Mutating a nanobody against the R3H domain of NF-X1

The target was the R3H domain of the human transcriptional repressor NF-X1. Its binding site spanned strands, adjoining loops and one side of a helix.

Target sequence: LKFVSDVEKEMETLVEAVNKGKNSKKSHSFPPMNRDHRRIIHDLAQVYGLESVSYDSEPKRNVVVTAIR

Starting nanobody: QVQLVESGGGLVQAGGSLRLSCAASGLISSIRVYAWFRRAPGKEREFVAAIDDDGTIIYYADSVKGRFTISRDHAKNTVSLQMNSLRPEDTAVYYCAALEYRRGASASEPSSYNYWGQGTRVTVSA

Folding the sequences together gives this model.
Amino acid sequence: LKFVSDVEKEMETLVEAVNKGKNSKKSHSFPPMNRDHRRIIHDLAQVYGLESVSYDSEPKRNVVVTAIR
Amino acid sequence: QVQLVESGGGLVQAGGSLRLSCAASGLISSIRVYAWFRRAPGKEREFVAAIDDDGTIIYYADSVKGRFTISRDHAKNTVSLQMNSLRPEDTAVYYCAALEYRRGASASEPSSYNYWGQGTRVTVSA
């Protein structure tokens, strides 16, 4: 599924940036999306060892993921 | 254990400004998000603004966007809320809150926040 693969690519990029960079923490904000897509992001974040927090309310609600080294 | 102490509340005329401050102390290294909520008389607490621990992720309730600014001072471990163009409907007790990460957290929902201050009263007169 293209959505899942796009999200995984973003998460892999985020993890690499934190592991290689000087900063021990970096975040990525996904655009607003429906509940099902936000749930996928939360689930994938757990697999990649990322923290994930929802911001805002419907219909603007989005997920921000954070890599911490 | 985290303690939050708000200050800066008071009485101000409509159109005026006020700056609230929240001092955080204790085991604050685990805090991921700080927020301001408010409770008007007879109403439930409502979200006002949130800021992540780095100060890079910031969200506002629609009712305050463009008028209020949340900010964080890492050196002093404080979170501030600059409130401009105040209106009588902004009258409320304002609460500082802090969120430790847990799966499923939402920065706009009070139930996600672990620590709360006692609140500071803001009254905006016509």

Residues are numbered sequentially along each chain, not by an antibody scheme. The site centred on the target's strand from Glu51 to Tyr55, whose Ser54 formed backbone hydrogen bonds with the binder's CDR3 loop. Each trial mutated the baseline, the best design so far. All structures and outcomes were computed, and none was checked by experiment.

1. The first trial put tyrosine in place of Ala105 in CDR3, whose backbone bonded to the target's Ser54. The variant came out far behind in the prediction. No reliable binding pose emerged, suggesting that a ring could not fit where the two backbones met.

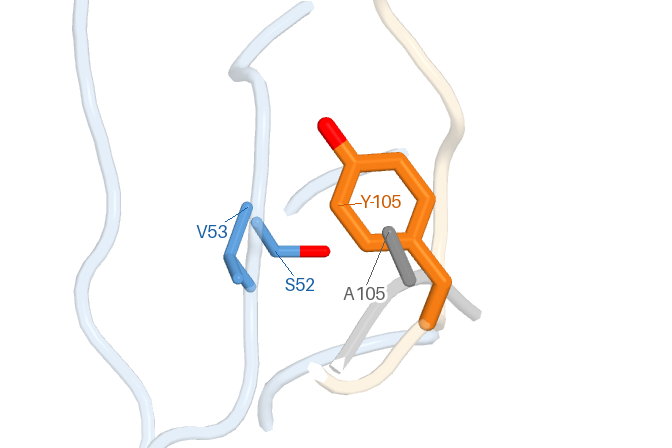
Tyrosine (orange) in place of Ala105 (gray), with the target's Ser52 and Val53 in blue. These views use one predicted model apiece and draw its polar contacts as dashes; a bond that most other predictions lack is treated as absent in the text.

2. Three mutations came together: valine in place of Ile31, lysine in place of Tyr101 and aspartate in place of Ser106. Ile31, in CDR1, had no lasting contact; in CDR3, Tyr101 lay along the target's Glu51, Ser52 and Val53, and Ser106 hydrogen-bonded to its Arg61. In the prediction, the combination came out behind. Asp106 formed a salt bridge with Arg61, but Lys101 touched only Glu51. Losing the ring's broad cover of the strand may have outweighed the new charge pair.

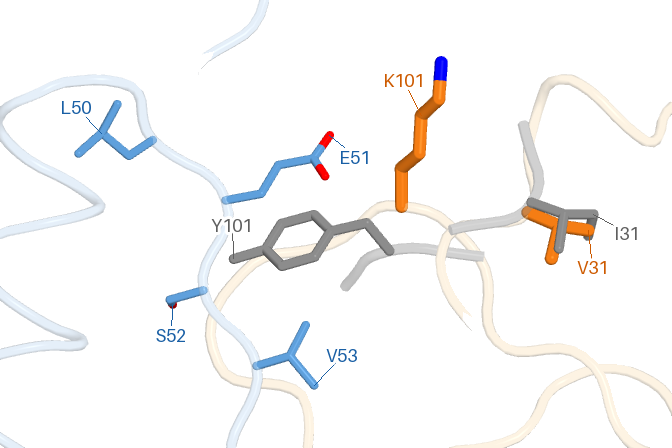
Lysine in place of Tyr101 and valine in place of Ile31, with target residues Leu50 to Val53.

3. This trial put threonine in place of Ile28 in CDR1 and tyrosine in place of Gly104 in CDR3, where neither old residue had a steady partner. It came out slightly ahead in the prediction and became the baseline. Tyr104 rested against Arg39 and His42 on the target's helix and hydrogen-bonded to Asp43, while the binder's Ser108 gained a bond to the target's Arg61. Thr28 remained unengaged, making the tyrosine the likelier contributor, although it was not tested alone.

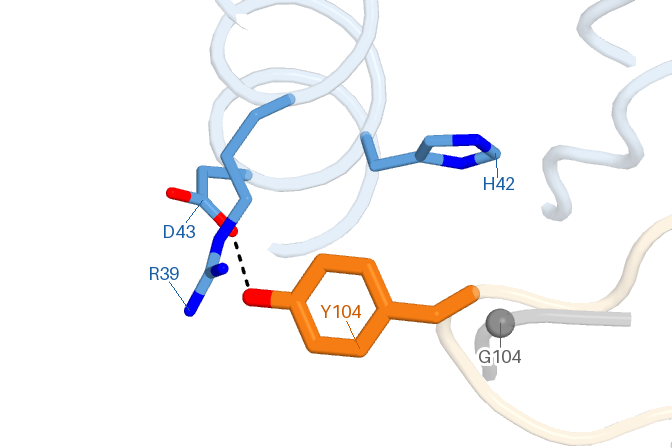
Tyrosine in place of Gly104, with the target's Arg39, His42 and Asp43.

4. Histidine went in place of Tyr59, a CDR2 residue that leaned on the target's Tyr55 and Asp56 and hydrogen-bonded to its Asn62. The mutation came out ahead in the prediction and was kept. His59 retained the packing but lost the hydrogen bond. A smaller polar ring may have suited the space beside the acidic Asp56, though the contacts alone did not explain the gain.

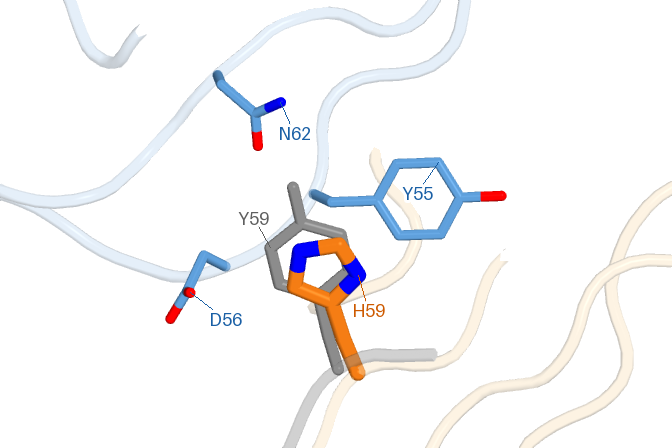
Histidine in place of Tyr59, with the target's Tyr55, Asp56 and Asn62.

5. Serine was tried in place of Asp54 in CDR2, a salt-bridge partner of the target's Lys25. The prediction came out about level, and the baseline stood. The serine only grazed Lys25. The bridge was perhaps dispensable because the binder's neighbouring Asp53 paired with the same lysine.

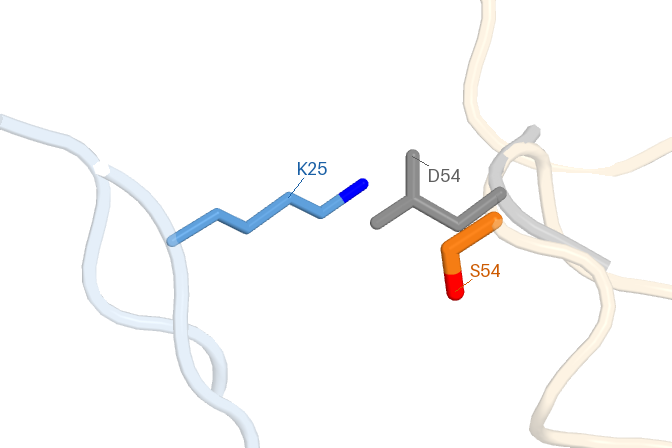
Serine in place of Asp54, with the target's Lys25.

6. Next came asparagine in place of Arg32, which formed a salt bridge from CDR1 to the target's Glu51, and histidine in place of Ser106, which brushed the target's Val53, Ser54 and Arg61. The pair came out behind in the prediction. His106 bonded to Ser54, but the Glu51 bridge disappeared, as did bridges to the target's Lys25 and Lys60. Poorer charge pairing was a plausible cause, though neither mutation could be singled out.

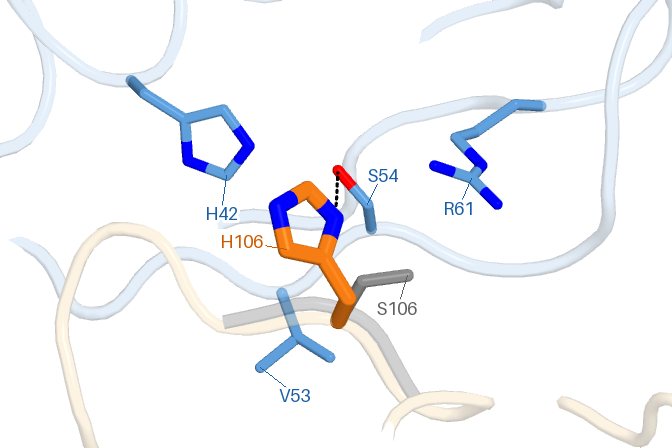
Histidine in place of Ser106, with the target's His42, Val53, Ser54 and Arg61.

7. This variant carried tyrosine in place of His59, glycine in place of Tyr104 and aspartate in place of Ala105. On the target, the old residues had met Tyr55 and Asp56, the helix, and the Ser54 backbone, respectively. It came out behind the baseline in the prediction. Asp105 preserved the backbone bond, but Gly104 scarcely reached the helix, and the binder's Arg103 lost its salt bridge to the target's Asp43. Reduced helix contact probably contributed.

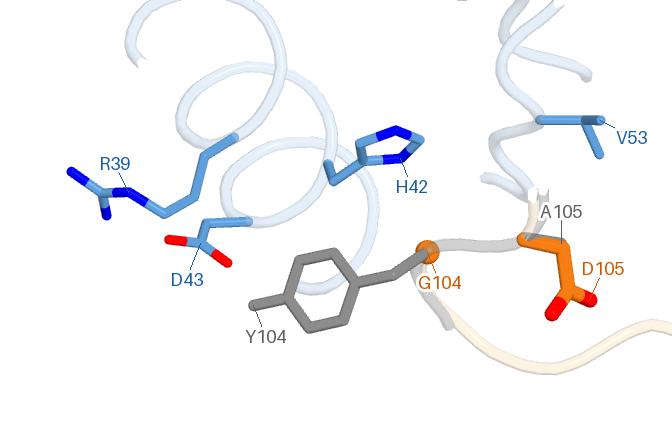
Aspartate in place of Ala105 and glycine in place of Tyr104, with the target's Arg39, His42, Asp43 and Val53.

8. The mutations were glutamate in place of Asp53 in CDR2 and, in CDR3, glutamate in place of Arg102 and histidine in place of Arg103. Asp53 had paired with the target's Lys25, Arg102 had skimmed its Ser52, and Arg103 had bridged to its Asp43 while touching Gln46. Coming out slightly ahead in the prediction, all three were carried forward. Glu53 kept the Lys25 bridge, and Glu102 had no steady partner. His103 nestled against the target's His42 and Gln46 and hydrogen-bonded to Asp43, suggesting that a compact ring fitted this helix surface.

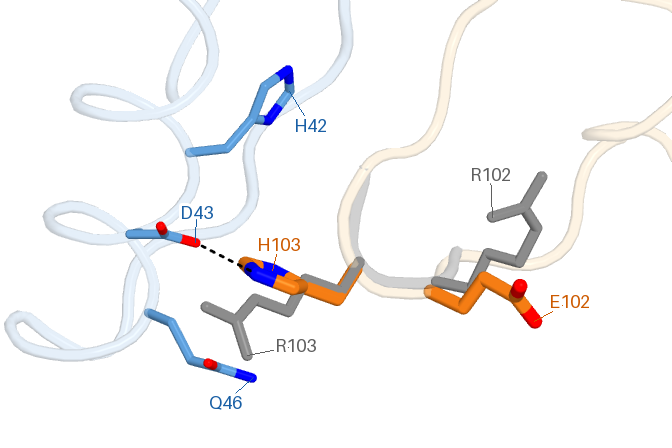
Histidine in place of Arg103 and glutamate in place of Arg102, with the target's His42, Asp43 and Gln46.

9. Leucine went in place of Ser106, which lightly touched the target's Ser54 and Arg61. In the prediction this came out far behind. Leu106 pressed against both residues, but the binder's His103 lost its bond to the target's Asp43, and its Asp62 drew near the target's like-charged Asp56. A bulky nonpolar group in this polar spot may have shifted the whole binder.

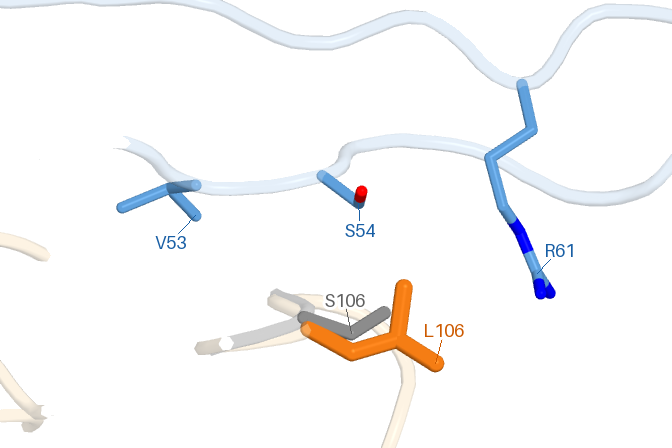
Leucine in place of Ser106, with the target's Val53, Ser54 and Arg61.

10. Aspartate in place of Glu53, a partner of the target's Lys25, accompanied leucine in place of Ala105, which touched the target's Val53 and bonded to its Ser54. The design came out far behind in the prediction, with no dependable pose. Because Asp53 had served in earlier baselines, crowding by leucine was the likelier cause.

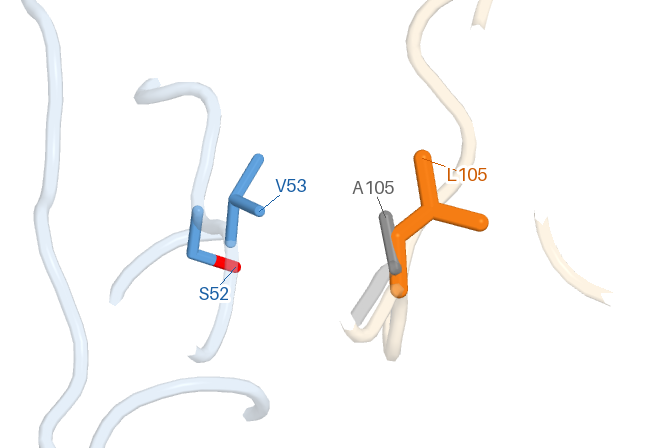
Leucine in place of Ala105, with the target's Ser52 and Val53.

11. CDR3 received arginine in place of His103, glycine in place of Tyr104 and aspartate in place of Glu109. Both rings had engaged the target's helix, and Glu109 had formed a salt bridge with its Arg61. Together they came out behind in the prediction. Arg103 bridged to the target's Asp43, but Gly104 and Asp109 made no lasting contact, presumably for lack of reach. Each mutation's share of the loss was unclear.

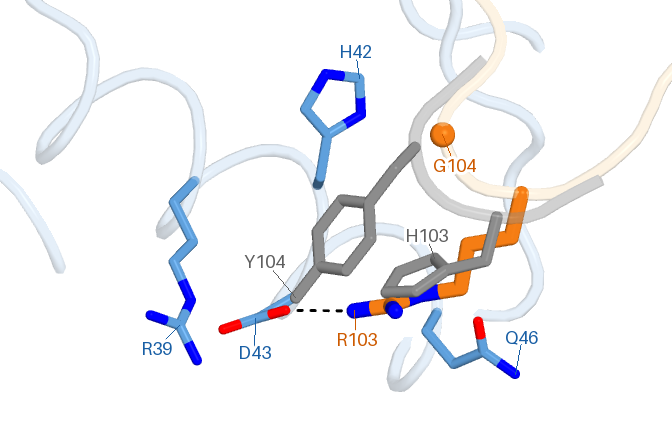
Arginine in place of His103 and glycine in place of Tyr104, with the target's Arg39, His42, Asp43 and Gln46.

12. Arginine alone was then put in place of His103, which contacted the target's His42, Asp43 and Gln46. The reversal came out behind in the prediction. Arg103 touched only Gln46, and the binder's Tyr104 no longer packed against Asp43. This isolated a benefit of histidine, which may also have helped seat the neighbouring tyrosine.

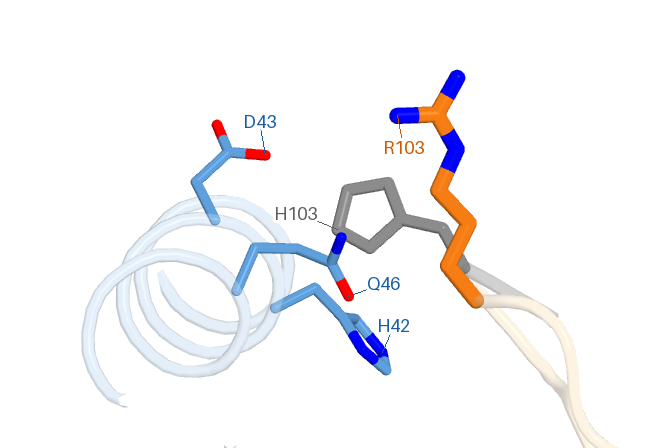
Arginine in place of His103, with the target's His42, Asp43 and Gln46.

13. Histidine was put in place of Tyr101, which covered the target's Glu51 to Val53, and arginine in place of Ser108, which hydrogen-bonded from CDR3 to the target's Arg61 and Asp56 backbone. The result came out far behind in the prediction, and the binder could not be placed with confidence. Lost strand coverage or a long positive side chain near Arg61 could have been responsible.

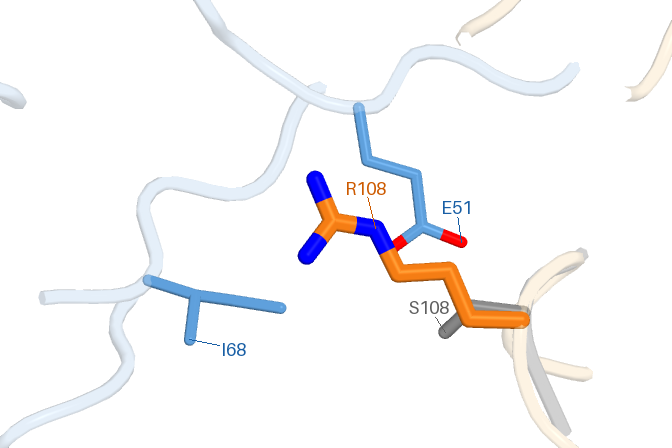
Arginine in place of Ser108, with the old binder laid onto the new pose and the target's Glu51 and Ile68 drawn.

14. Tyrosine was tested in place of His103, which lay against the target's His42 and Gln46 and bonded to its Asp43. It came out behind in the prediction. Tyr103 kept those contacts, but the binder's Tyr104 lost its hold on Asp43, and its Asp62 parted from the target's Lys60. The larger ring seemed to compete with its neighbour.

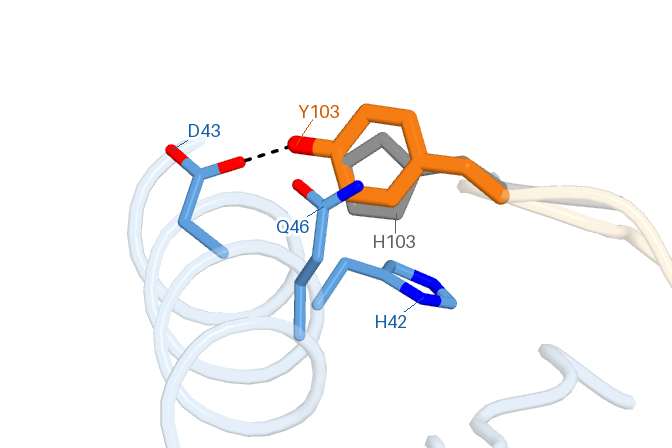
Tyrosine in place of His103, with the target's His42, Asp43 and Gln46.

15. Three starting residues returned: isoleucine in place of Thr28, tyrosine in place of His59 and arginine in place of His103. Thr28 had no steady contact, His59 bonded to the target's Asp56, and His103 engaged the helix. In the prediction, the trio came out far behind. Tyr59 still bonded to Asp56, but Arg103 met only the target's Gln46. The separate advantages of the two histidines had probably been lost together.

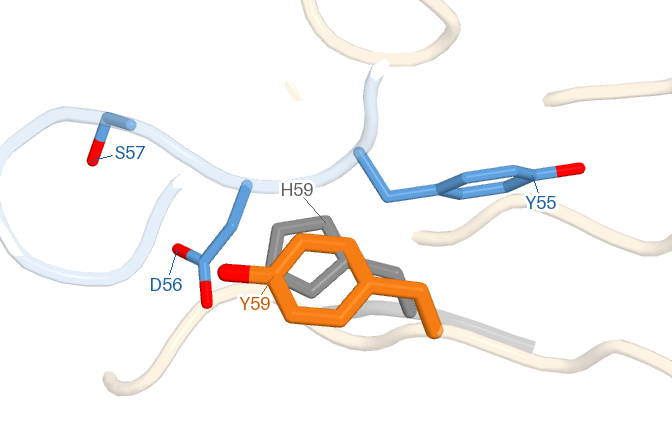
Tyrosine in place of His59, with the target's Tyr55, Asp56 and Ser57.

16. Threonine went in place of Ala105, which sat against the target's Val53 and bonded to its Ser54 backbone. The mutation came out far behind in the prediction. Thr105 kept both contacts, yet the binder's His103 lost the target's His42 and Asp43, and its Ser108 lost the bond to the target's Arg61. Even a small branched side chain apparently displaced the surrounding loop.

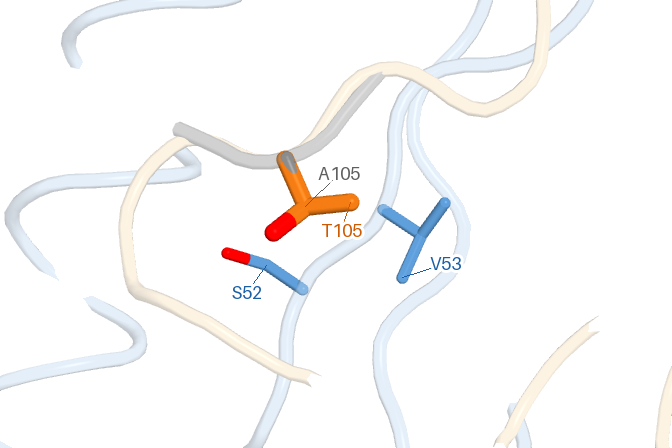
Threonine in place of Ala105, with the target's Ser52 and Val53.

The best design was the baseline set in trial 8, carrying Thr28, Glu53, His59, Glu102, His103 and Tyr104. It came out far ahead of the start in the prediction, with moderate confidence in its modelled interface.

Final sequence: QVQLVESGGGLVQAGGSLRLSCAASGLTSSIRVYAWFRRAPGKEREFVAAIDEDGTIIHYADSVKGRFTISRDHAKNTVSLQMNSLRPEDTAVYYCAALEYEHYASASEPSSYNYWGQGTRVTVSA

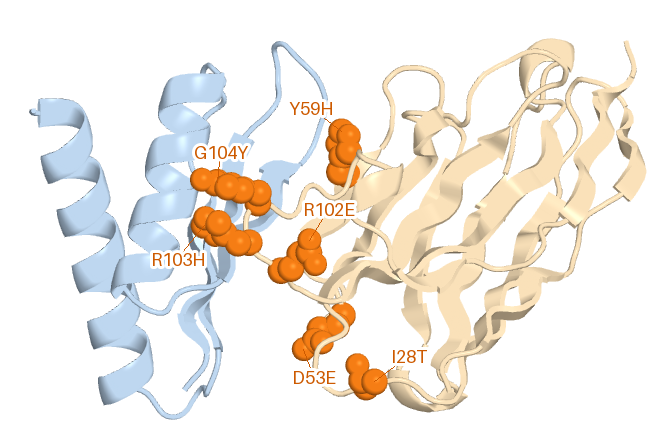
The final complex, with the target pale blue, the binder pale orange and side chains that differ from the start as orange spheres.

The predictions favored a CDR3 whose backbone paired with the target's Ser54 through Ala105 and Ala107, with small serines at 106 and 108. Rings carried much of the packing: Tyr101 on the target's strand, His103 and probably Tyr104 on its helix, and His59 beside its Asp56. The binder's Ile57, never varied, supplied nonpolar contact with the target's Tyr55 and Val64. Around these, the favored design paired binder Arg32 with target Glu51, a CDR2 acid with target Lys25, binder Asp62 with target Lys60, and binder Glu109 with target Arg61, though no bridge was shown to be essential. The predictions argued against anything larger than alanine at binder position 105, bulk at 106, arginine or tyrosine at 103, and new contacts gained at a neighbour's expense.